Side-chain requirements of an antibody Fv against Leptospira GroES

A protein surface rich in glutamate and lysine poses an awkward chemical problem. Its charged groups are well hydrated, so a binder must replace the water it displaces with suitable polar partners while finding enough nonpolar surface to pack against. The site studied here, a set of strands and loops on the co-chaperonin GroES from Leptospira borgpetersenii serovar Hardjo-bovis, was of this kind. All structures and outcomes were computed, and no affinity measurement supports them.

Target sequence: MASIKPLGDRVLVEPRQEAEEKIGSIFVPDTAKEKPQEGKVVEIGSGKYEDGKLVPLEVKVGDTVLYGKYSGTEIKSEGKEYLIIRESDILAVVKK

Starting Fv: VH: QVQLQQSGAELMKPGASVKISCKATGYTITNHLLAWVKQRPGHGLEWIGEIRLGEGEINYNEKFKGKATFTADTSSNTAYMQLSSLTSEDSAVYYCAREILASPALGYWGQGTTLTVSS VL: DIQMTQTTSSLSASLGDRVTISCRASQDVDNELNWYQQKPDGTVKLLIYYASKLYSGVPSRFSGSGSGTDYSLTISNLEQEDIATYFCQQIYSYPYTFGGGTKLEIK

The predicted pose of the binder on its target:
């Protein structure tokens, strides 16, 4: 089975089927366009070059993240729906 | 796999009501927007409205207010559209359709339900 | 309501051709414009969303372009399975209206 590896500052996210109520305990910026969505980080890109230096991503594979609804680009693989999202469109990492 | 399975064709008399079902598999209907679309020959596609069941939001095309009513049964993962006071103008194929992850664009469609209203 | 106009109701082309289907909105829809394919058996599929984004699983010979009020769907290297009716739809404001459709036939 081929895996999908996002490039640059992109993150591959698997959305959760059911949003958790914990959004109310997390600050949601006033600039959020839609109700935030929750998903699991499946893969991450290598990072983004800034002034010739690689800046690695802050999110890690296995993290649960919040992102804006309708963000990113949809990819289907083996009947499952995924999103490729730039790190800048990720609002937060959800702590246990 | 996301699939939407609609109920079968209906033959109805004017003045009656009909309820068309849309059973979802591969996702939970409270997680995504579901739209209803009408297609009559010669009139193309018409957006009837949409339901965001998890948010309790229903948006009807003003043209269909009082004609169409959206409901759902979460225990069976099934959405419904009821059409009331049927006339020959209601004869059409009706689709349910779900949004994609990246947009409210309709990426998953039911097979359509043909409604024929004749006297 | 925003009116969506597909001036060409029927279009004939040959296999391998490049075909462009136009859609005009009665006001600016800010690229909130989708393209759908309906096969003769009634099956409907999403092709393009947000004016130019290719939906997952759609062949790369399909592309969308345009902005403001004027949008286009282009099919390069036309294939037999592309026989269908093509609809645009705006999702900028309720009600989310569709164009009248363009039926594509192979001559």
């Amino acid at each position: 089975m081929a895996s999908i590896k996002p490039l640059g500052d992109r993150v591959l996210v698997e959305p959760r089927q059911e949003a958790e109520e914990k959004i109310g305990s997390i600050f949601v910026p006033d600039t959020a366009k839609e109700k935030p969505q929750e998903g699991k980080v499946v893969e991450i890109g290598s990072g983004k070059y800034e002034d010739g230096k690689l800046v690695p991503l802050e999110v890690k594979v296995g993290d649960t993240v919040l992102y804006g609804k309708y963000s990113g680009t949809e990819i289907k693989s083996e009947g499952k729906e995924y999103l490729i999202i730039r790190e800048s469109d990720i609002l937060a990492v959800v702590k246990k | 796999q996301v699939q939407l399975q609609q109920s079968g064709a209906e033959l109805m008399k004017p003045g009656a009501s009909v309820k068309i079902s849309c059973k979802a598999t591969g996702y939970t209907i409270t997680n995504h927007l579901l739209a209803w679309v009408k297609q009559r020959p010669g009139h193309g596609l018409e957006w009837i409205g949409e339901i965001r069941l998890g948010e309790g939001e229903i948006n009807y095309n003003e043209k269909f207010k009082g004609k169409a009513t959206f409901t759902a049964d979460t225990s069976s993962n099934t959405a419904y559209m009821q059409l009331s006071s049927l006339t020959s103008e209601d004869s059409a194929v009706y689709y349910c359709a779900r949004e994609i992850l990246a947009s409210p664009a309709l990426g998953y469609w039911g097979q359509g339900t043909t409604l024929t209203v004749s006297s | 309501d925003i009116q969506m106009t597909q001036t060409t109701s029927s279009l004939s082309a040959s296999l391998g051709d490049r075909v462009t289907i136009s859609c005009r909105a009665s006001q600016d829809v800010d690229n909130e414009l989708n393209w759908y394919q309906q096969k003769p058996d009634g099956t409907v599929k999403l092709l393009i969303y947000y004016a130019s984004k290719l939906y997952s699983g759609v062949p790369s010979r399909f592309s969308g372009s345009g902005s403001g009020t004027d949008y286009s769907l282009t099919i390069s290297n036309l294939e037999q399975e592309d026989i269908a009716t093509y609809f645009c739809q705006q999702i900028y404001s309720y009600p989310y209206t569709f164009g009248g459709g363009t039926k594509l036939e192979i001559k």

Binder residues are prefixed H: (heavy chain) or L: (light chain), and target residues have no prefix. Numbering runs sequentially along each chain and follows no antibody scheme. Each variant was built on the incumbent, the best design so far, and compared with it.

In the starting model, CDR-H3 lay across the site, with H:R98 paired with E81, H:E99 paired with K69, and H:L101 among P15, E74, E81, Y82 and L83. CDR-H1 reached Q17, and CDR-L2 rested against K76.

The first variant, H:Y108→N, was predicted to destabilize the complex greatly. This CDR-H3 tyrosine had both packed against E81 and hydrogen-bonded to it, whereas the asparagine variant could not be placed reliably on the target. Asparagine can donate hydrogen bonds, but probably lacked the reach and surface of the ring.

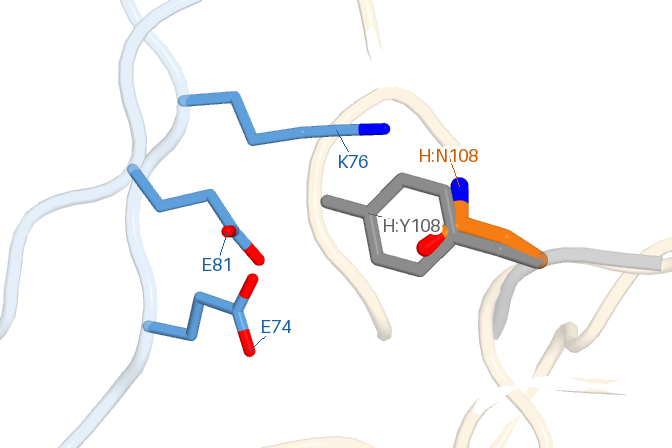
H:Y108→N laid onto the incumbent's pose near E74, K76 and E81, with the old side chain gray, the new one orange and target residues blue. These views use one predicted model apiece and draw its polar contacts as dashes; the text follows the consensus of the predictions, so the two can differ.

Combining H:Y27→L with L:Y55→R was predicted to destabilize the complex. H:Y27, in CDR-H1, had only grazed Q17, while L:Y55, in CDR-L2, had packed against K76. No dependable binding mode emerged. Arginine beside that lysine might have been repelled, although the substitutions were not separated.

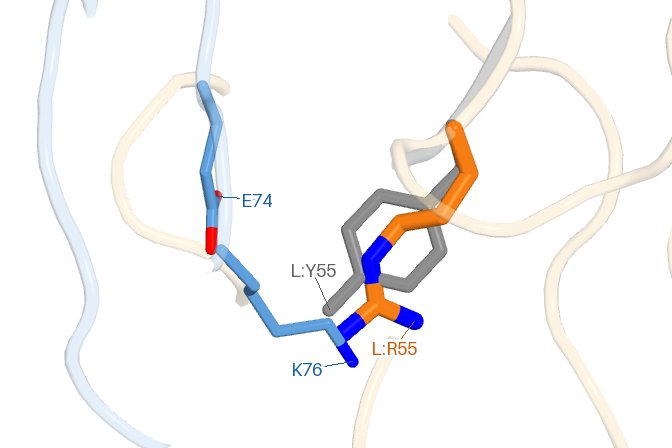
L:Y55→R superimposed on the incumbent's pose beside E74 and K76.

A large destabilization was predicted for H:L101→R with L:Y49→H. The framework residue L:Y49 had merely brushed G72, T73 and E74, but the leucine had been extensively packed and had bonded to E74 through its backbone. The variant's position was uncertain; a long, charged side chain plausibly fitted poorly between P15 and L83.

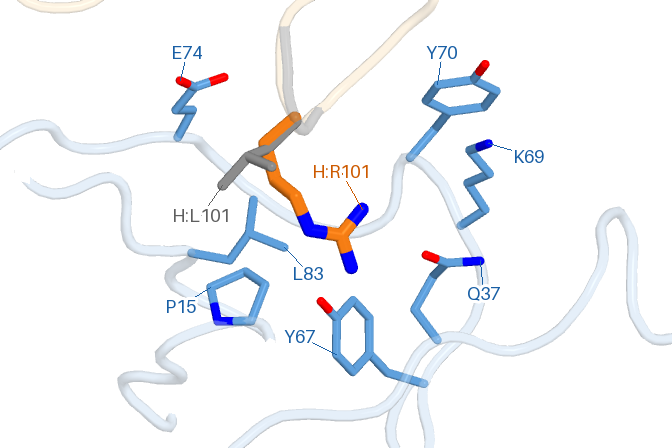
H:L101→R set on the incumbent's pose among P15, K69, Y70, E74 and L83.

H:P104→I together with L:Y55→H was also expected to destabilize the complex, though less severely. Isoleucine kept the proline's packing on Y70, but the smaller histidine ring made only glancing contact with E74 and K76. H:Y108 gained a hydrogen bond to E74 and packing on K76, apparently without compensating.

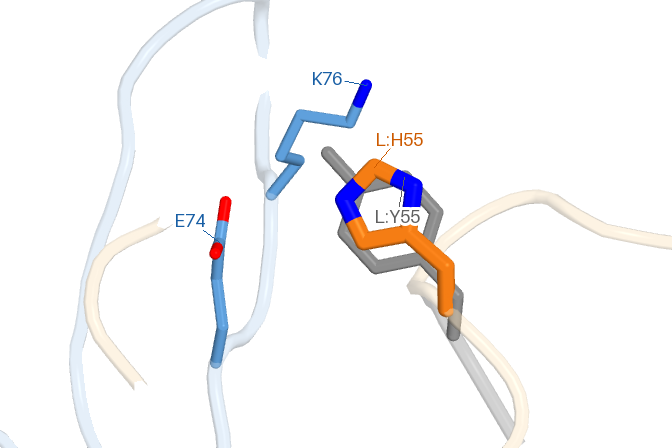
L:Y55→H beside E74 and K76.

The CDR-H3 pair H:I100→Y and H:L101→V was predicted to be strongly destabilizing. The isoleucine had lightly touched Y70 and E74, and the new contacts could not be established. Either the bulk of tyrosine or the shorter reach of valine toward P15 and L83 could have been responsible.

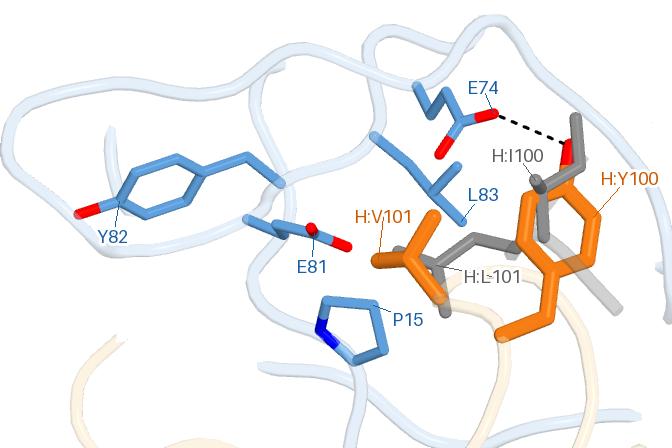
H:L101→V and H:I100→Y with P15, E74, E81, Y82 and L83.

H:Y27→H left the predicted stability essentially unchanged. Histidine grazed Q17 just as tyrosine had. Elsewhere, H:R52 and H:E55 gained salt bridges with E34 and K35, while hydrogen bonds from H:N31 to Q17 and H:R52 to Y70 were lost, among other shifts that seemed to cancel. The starting design remained the incumbent.

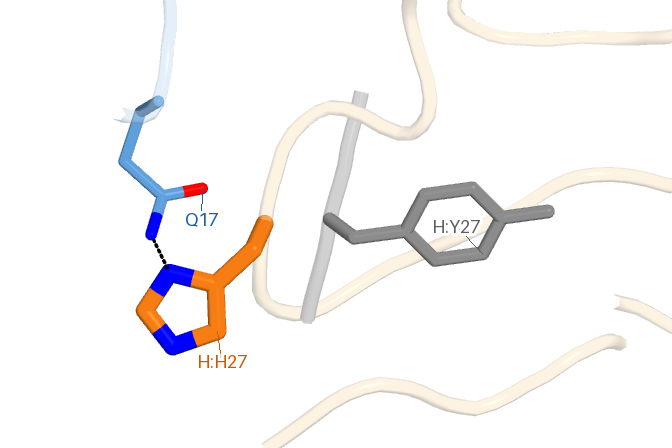
H:Y27→H next to Q17.

On its own, H:I100→Y was predicted to destabilize the complex greatly. The isoleucine's light contacts gave way to an unresolved binding mode, perhaps because the ring crowded the loop. This substitution was thus sufficient to explain the earlier result with H:L101→V.

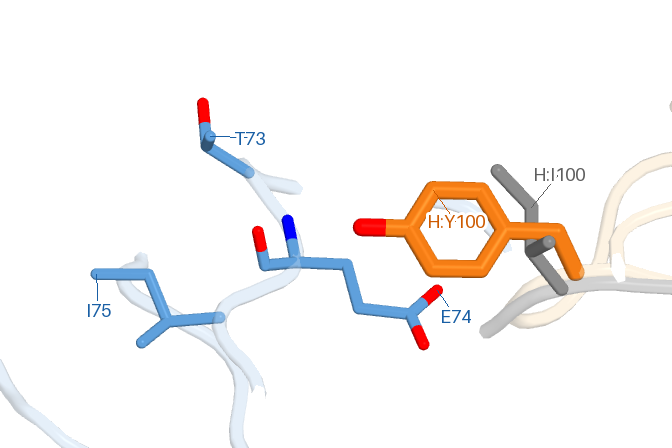
H:I100→Y overlaid on the incumbent's pose near T73, E74 and I75.

For H:Y108→Q with L:S56→T, the prediction was severe destabilization. The CDR-L2 serine had packed on I75 and K76 and hydrogen-bonded to the K76 backbone. The variant found no reliable placement. Glutamine, like asparagine, may have been a poor substitute for the ring against E81, but threonine's added methyl group could also have interfered.

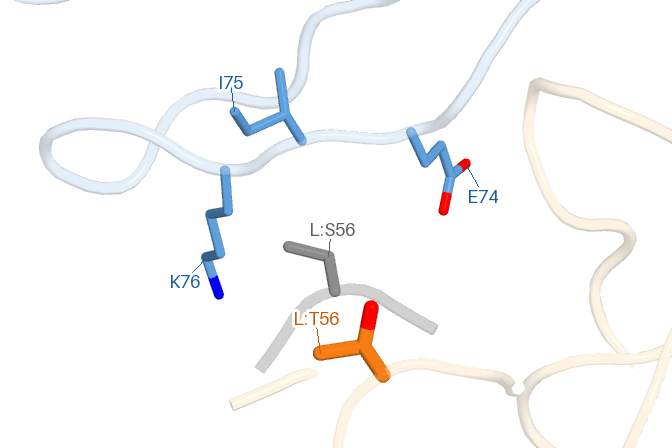
L:S56→T alongside E74, I75 and K76.

H:S103→R was likewise predicted to destabilize the complex heavily. This CDR-H3 serine had made only marginal contact with Y70, and the arginine variant could not be positioned with confidence. A large cation may have lacked room there, or been unwelcome near K69.

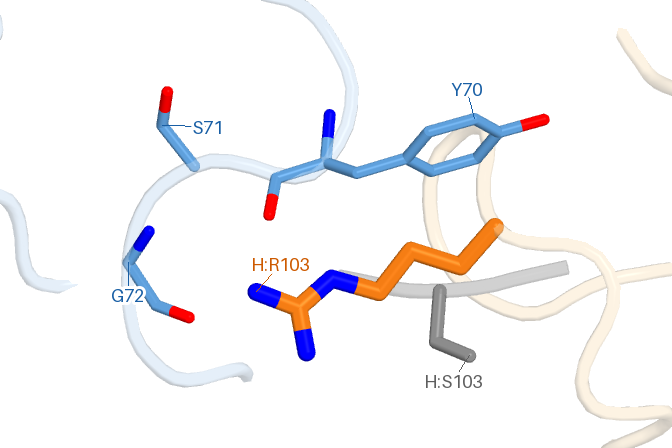
H:S103→R laid onto the incumbent's pose by Y70, S71 and G72.

Pairing H:I100→Y with H:Y108→D gave another large predicted destabilization, with no trustworthy geometry. Aspartate would have brought negative charge toward E81 in place of a hydrogen-bond donor, but the accompanying tyrosine obscured any such effect.

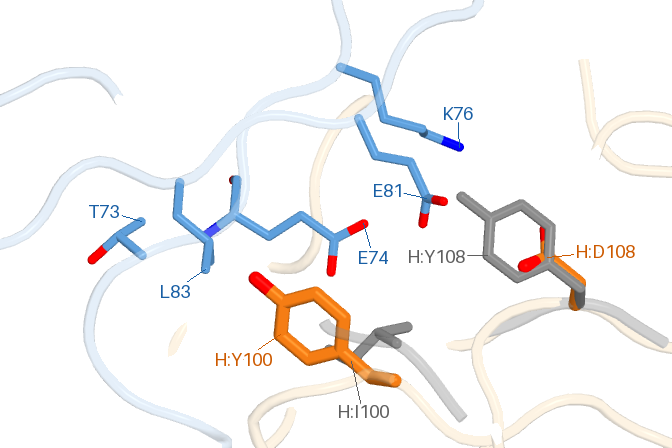
H:I100→Y and H:Y108→D on the incumbent's pose, with T73, E74, K76, E81 and L83.

H:R52→K with H:A102→S was predicted to stabilize the complex, and this variant became the incumbent. In CDR-H2, the arginine had hydrogen-bonded to Y70 but lain close to the like charge of K69; lysine instead formed a salt bridge with E34. In CDR-H3, the alanine's faint contacts were replaced by serine hydrogen bonds to the backbone of G72 and E74. H:Y108 also gained contacts with E74 and K76, while H:N31 lost its bond to Q17. Either substitution could have supplied the benefit.

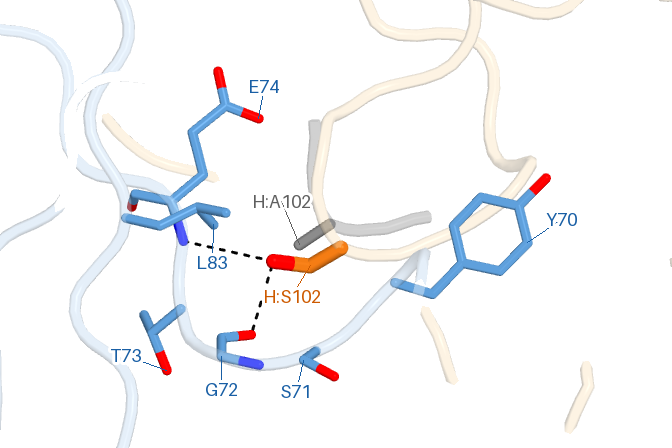
H:A102→S amid Y70, S71, G72, T73, E74 and L83.

On this background, H:I100→Y with H:L101→G was predicted to be highly destabilizing, and the binding mode was again undefined. Glycine removed the side chain that had packed on P15, E74, E81 and L83, although its cost could not be distinguished from that of the tyrosine.

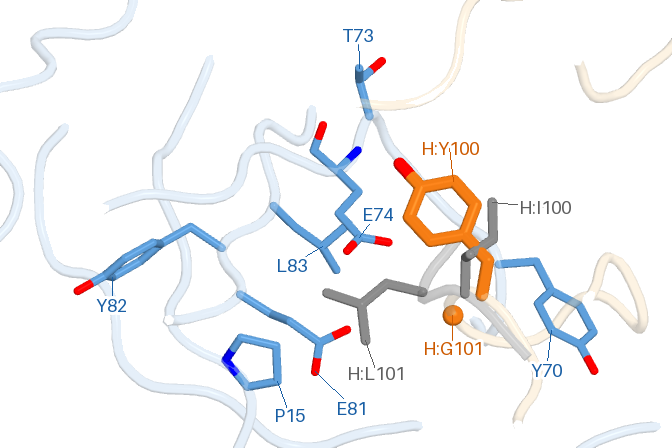
H:L101→G and H:I100→Y placed on the incumbent's pose near P15, Y70, E74, E81 and L83.

Stabilization was predicted for H:T28→S with L:S52→D, and both were carried forward. The CDR-H1 threonine had hydrogen-bonded to the Q17 backbone and packed on A19. Serine made a backbone-to-backbone bond with Q17 and packed on both E18 and A19, suggesting that losing a methyl group let the loops fit more closely. Position L:52, in CDR-L2, had no persistent target contact before or after, so its contribution remained unknown.

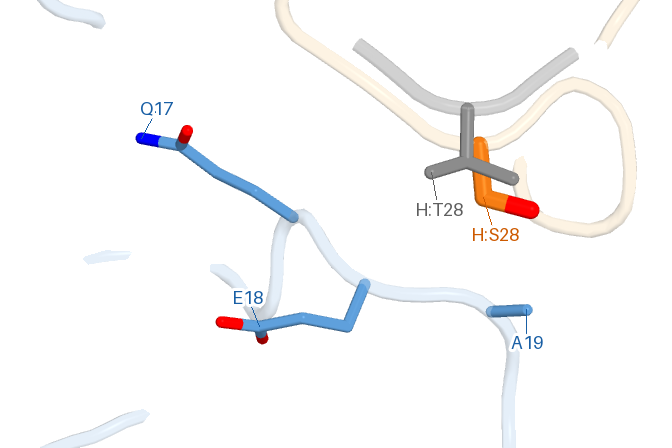
H:T28→S against Q17, E18 and A19.

H:P104→L was predicted to destabilize the complex markedly. Leucine still packed on Y70, so the contacts did not explain the result. Since the isoleucine variant had also fared worse, proline's constraint on the CDR-H3 backbone may have mattered.

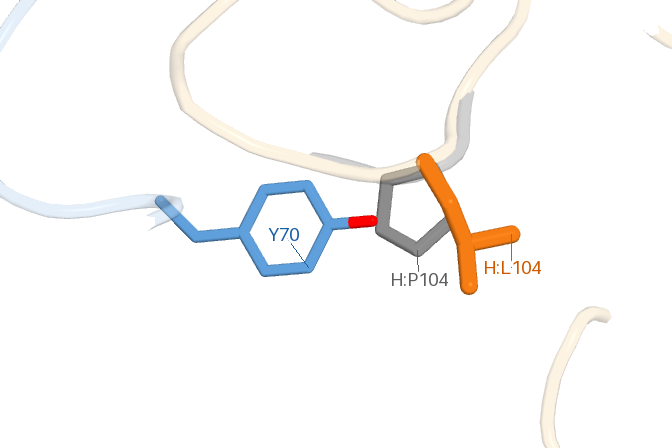
H:P104→L next to Y70.

With H:T30→I and H:S102→K, the complex was predicted to be greatly destabilized. Position H:30, in CDR-H1, barely reached the target with either residue. Lysine hydrogen-bonded to the backbone of Y70 and G72 and packed on G72, T73 and E74, but H:Y108 and L:Y55 lost contacts with E74, and H:N31 lost its bond to R16. The long, charged side chain may have displaced its neighbors, though it was not tested alone.

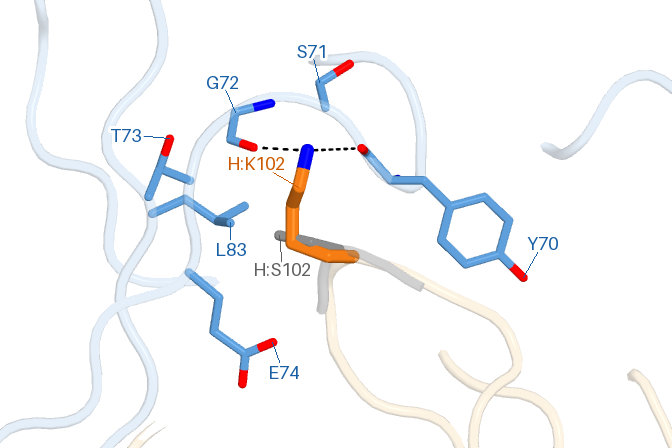
H:S102→K with Y70, S71, G72, T73, E74 and L83.

H:N31→D combined with H:S102→A was predicted to destabilize the complex. The CDR-H1 asparagine had bonded to the backbone of R16 and E18; aspartate, whose side chain cannot donate a hydrogen bond, retained only the E18 bond. H:S28 lost its hold on Q17 and A19, and alanine kept just a bond from its backbone to E74. Both substitutions may have contributed.

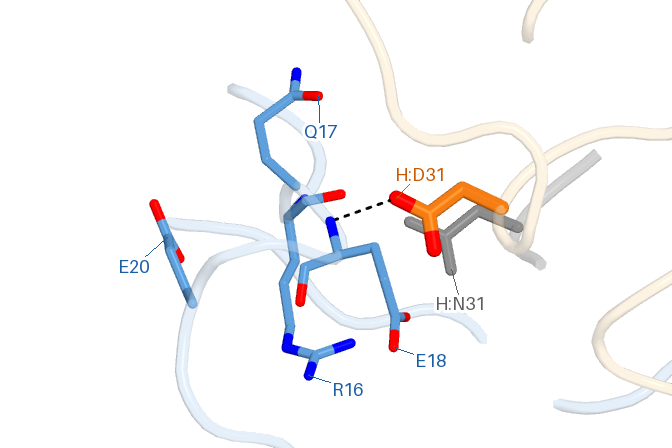
H:N31→D near R16, Q17, E18 and E20.

A large predicted destabilization followed H:E99→M. The glutamate had formed a salt bridge with K69 while hydrogen-bonding to and packing on Y70. Methionine gave no credible placement, suggesting that a side chain of similar length could not stand in for the carboxylate.

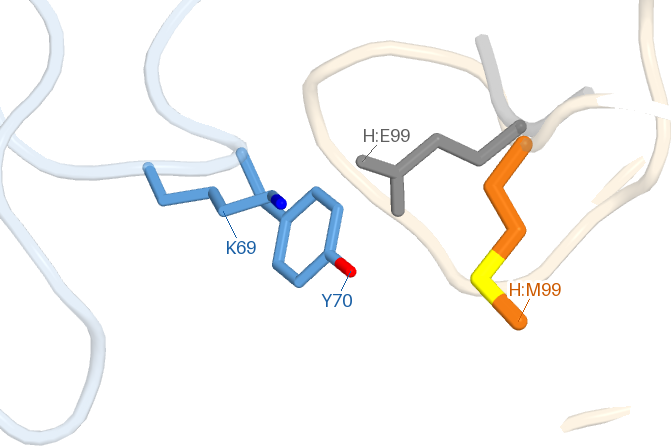
H:E99→M overlaid on the incumbent's pose at K69 and Y70.

H:S102→V was predicted to stabilize the complex and was retained. Valine exchanged the serine's hydrogen bonds to G72 and E74 for packing on T73 and E74. H:E55 gained a bond to the K35 backbone, while H:Y108 and L:Y55 lost theirs to E74. Compact nonpolar bulk apparently served better here than a hydroxyl, perhaps because it cost less to remove from water.

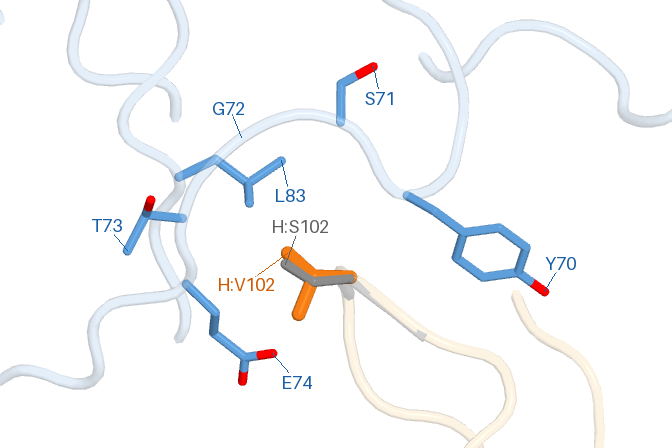
H:S102→V among Y70, S71, G72, T73, E74 and L83.

This variant was the best design overall, differing from the start by H:T28→S, H:R52→K, H:A102→V and L:S52→D. Its complex was predicted to be far more stable than the starting one, although the modelled interface was only moderately certain.

Final Fv: VH: QVQLQQSGAELMKPGASVKISCKATGYSITNHLLAWVKQRPGHGLEWIGEIKLGEGEINYNEKFKGKATFTADTSSNTAYMQLSSLTSEDSAVYYCAREILVSPALGYWGQGTTLTVSS VL: DIQMTQTTSSLSASLGDRVTISCRASQDVDNELNWYQQKPDGTVKLLIYYADKLYSGVPSRFSGSGSGTDYSLTISNLEQEDIATYFCQQIYSYPYTFGGGTKLEIK

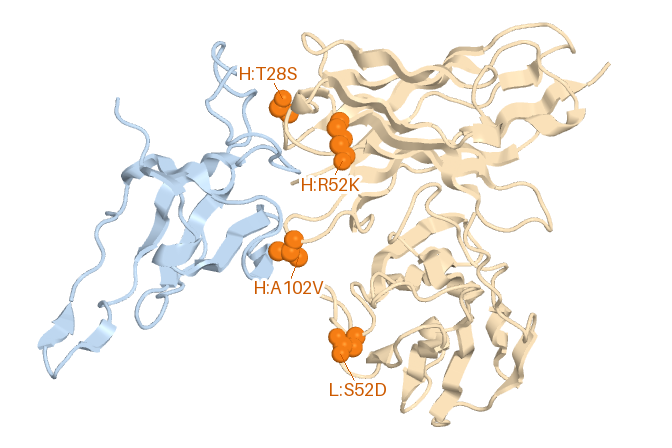
The whole final complex, with the target pale blue, the binder pale orange and side chains that differ from the start as orange spheres.

The predictions favored an interface carried by CDR-H3. The best-supported preferences were a carboxylate at H:99 for K69 and Y70, a compact nonpolar residue at H:102 against T73 and E74, proline at H:104 on Y70, and tyrosine at H:108 against E81 and K76. H:R98 kept its salt bridge with E81 but was never varied. Leucine at H:101, tyrosine at L:55, serine at L:56 and asparagine at H:31 were favored less certainly, having been changed only in combination. The same caution applied to serine at H:28 against Q17 to A19 and lysine at H:52 opposite E34. The predictions argued against tyrosine at H:100, arginine at H:103 and probably lysine at H:102, and against giving up the H:99 charge, the H:104 proline or the H:108 ring.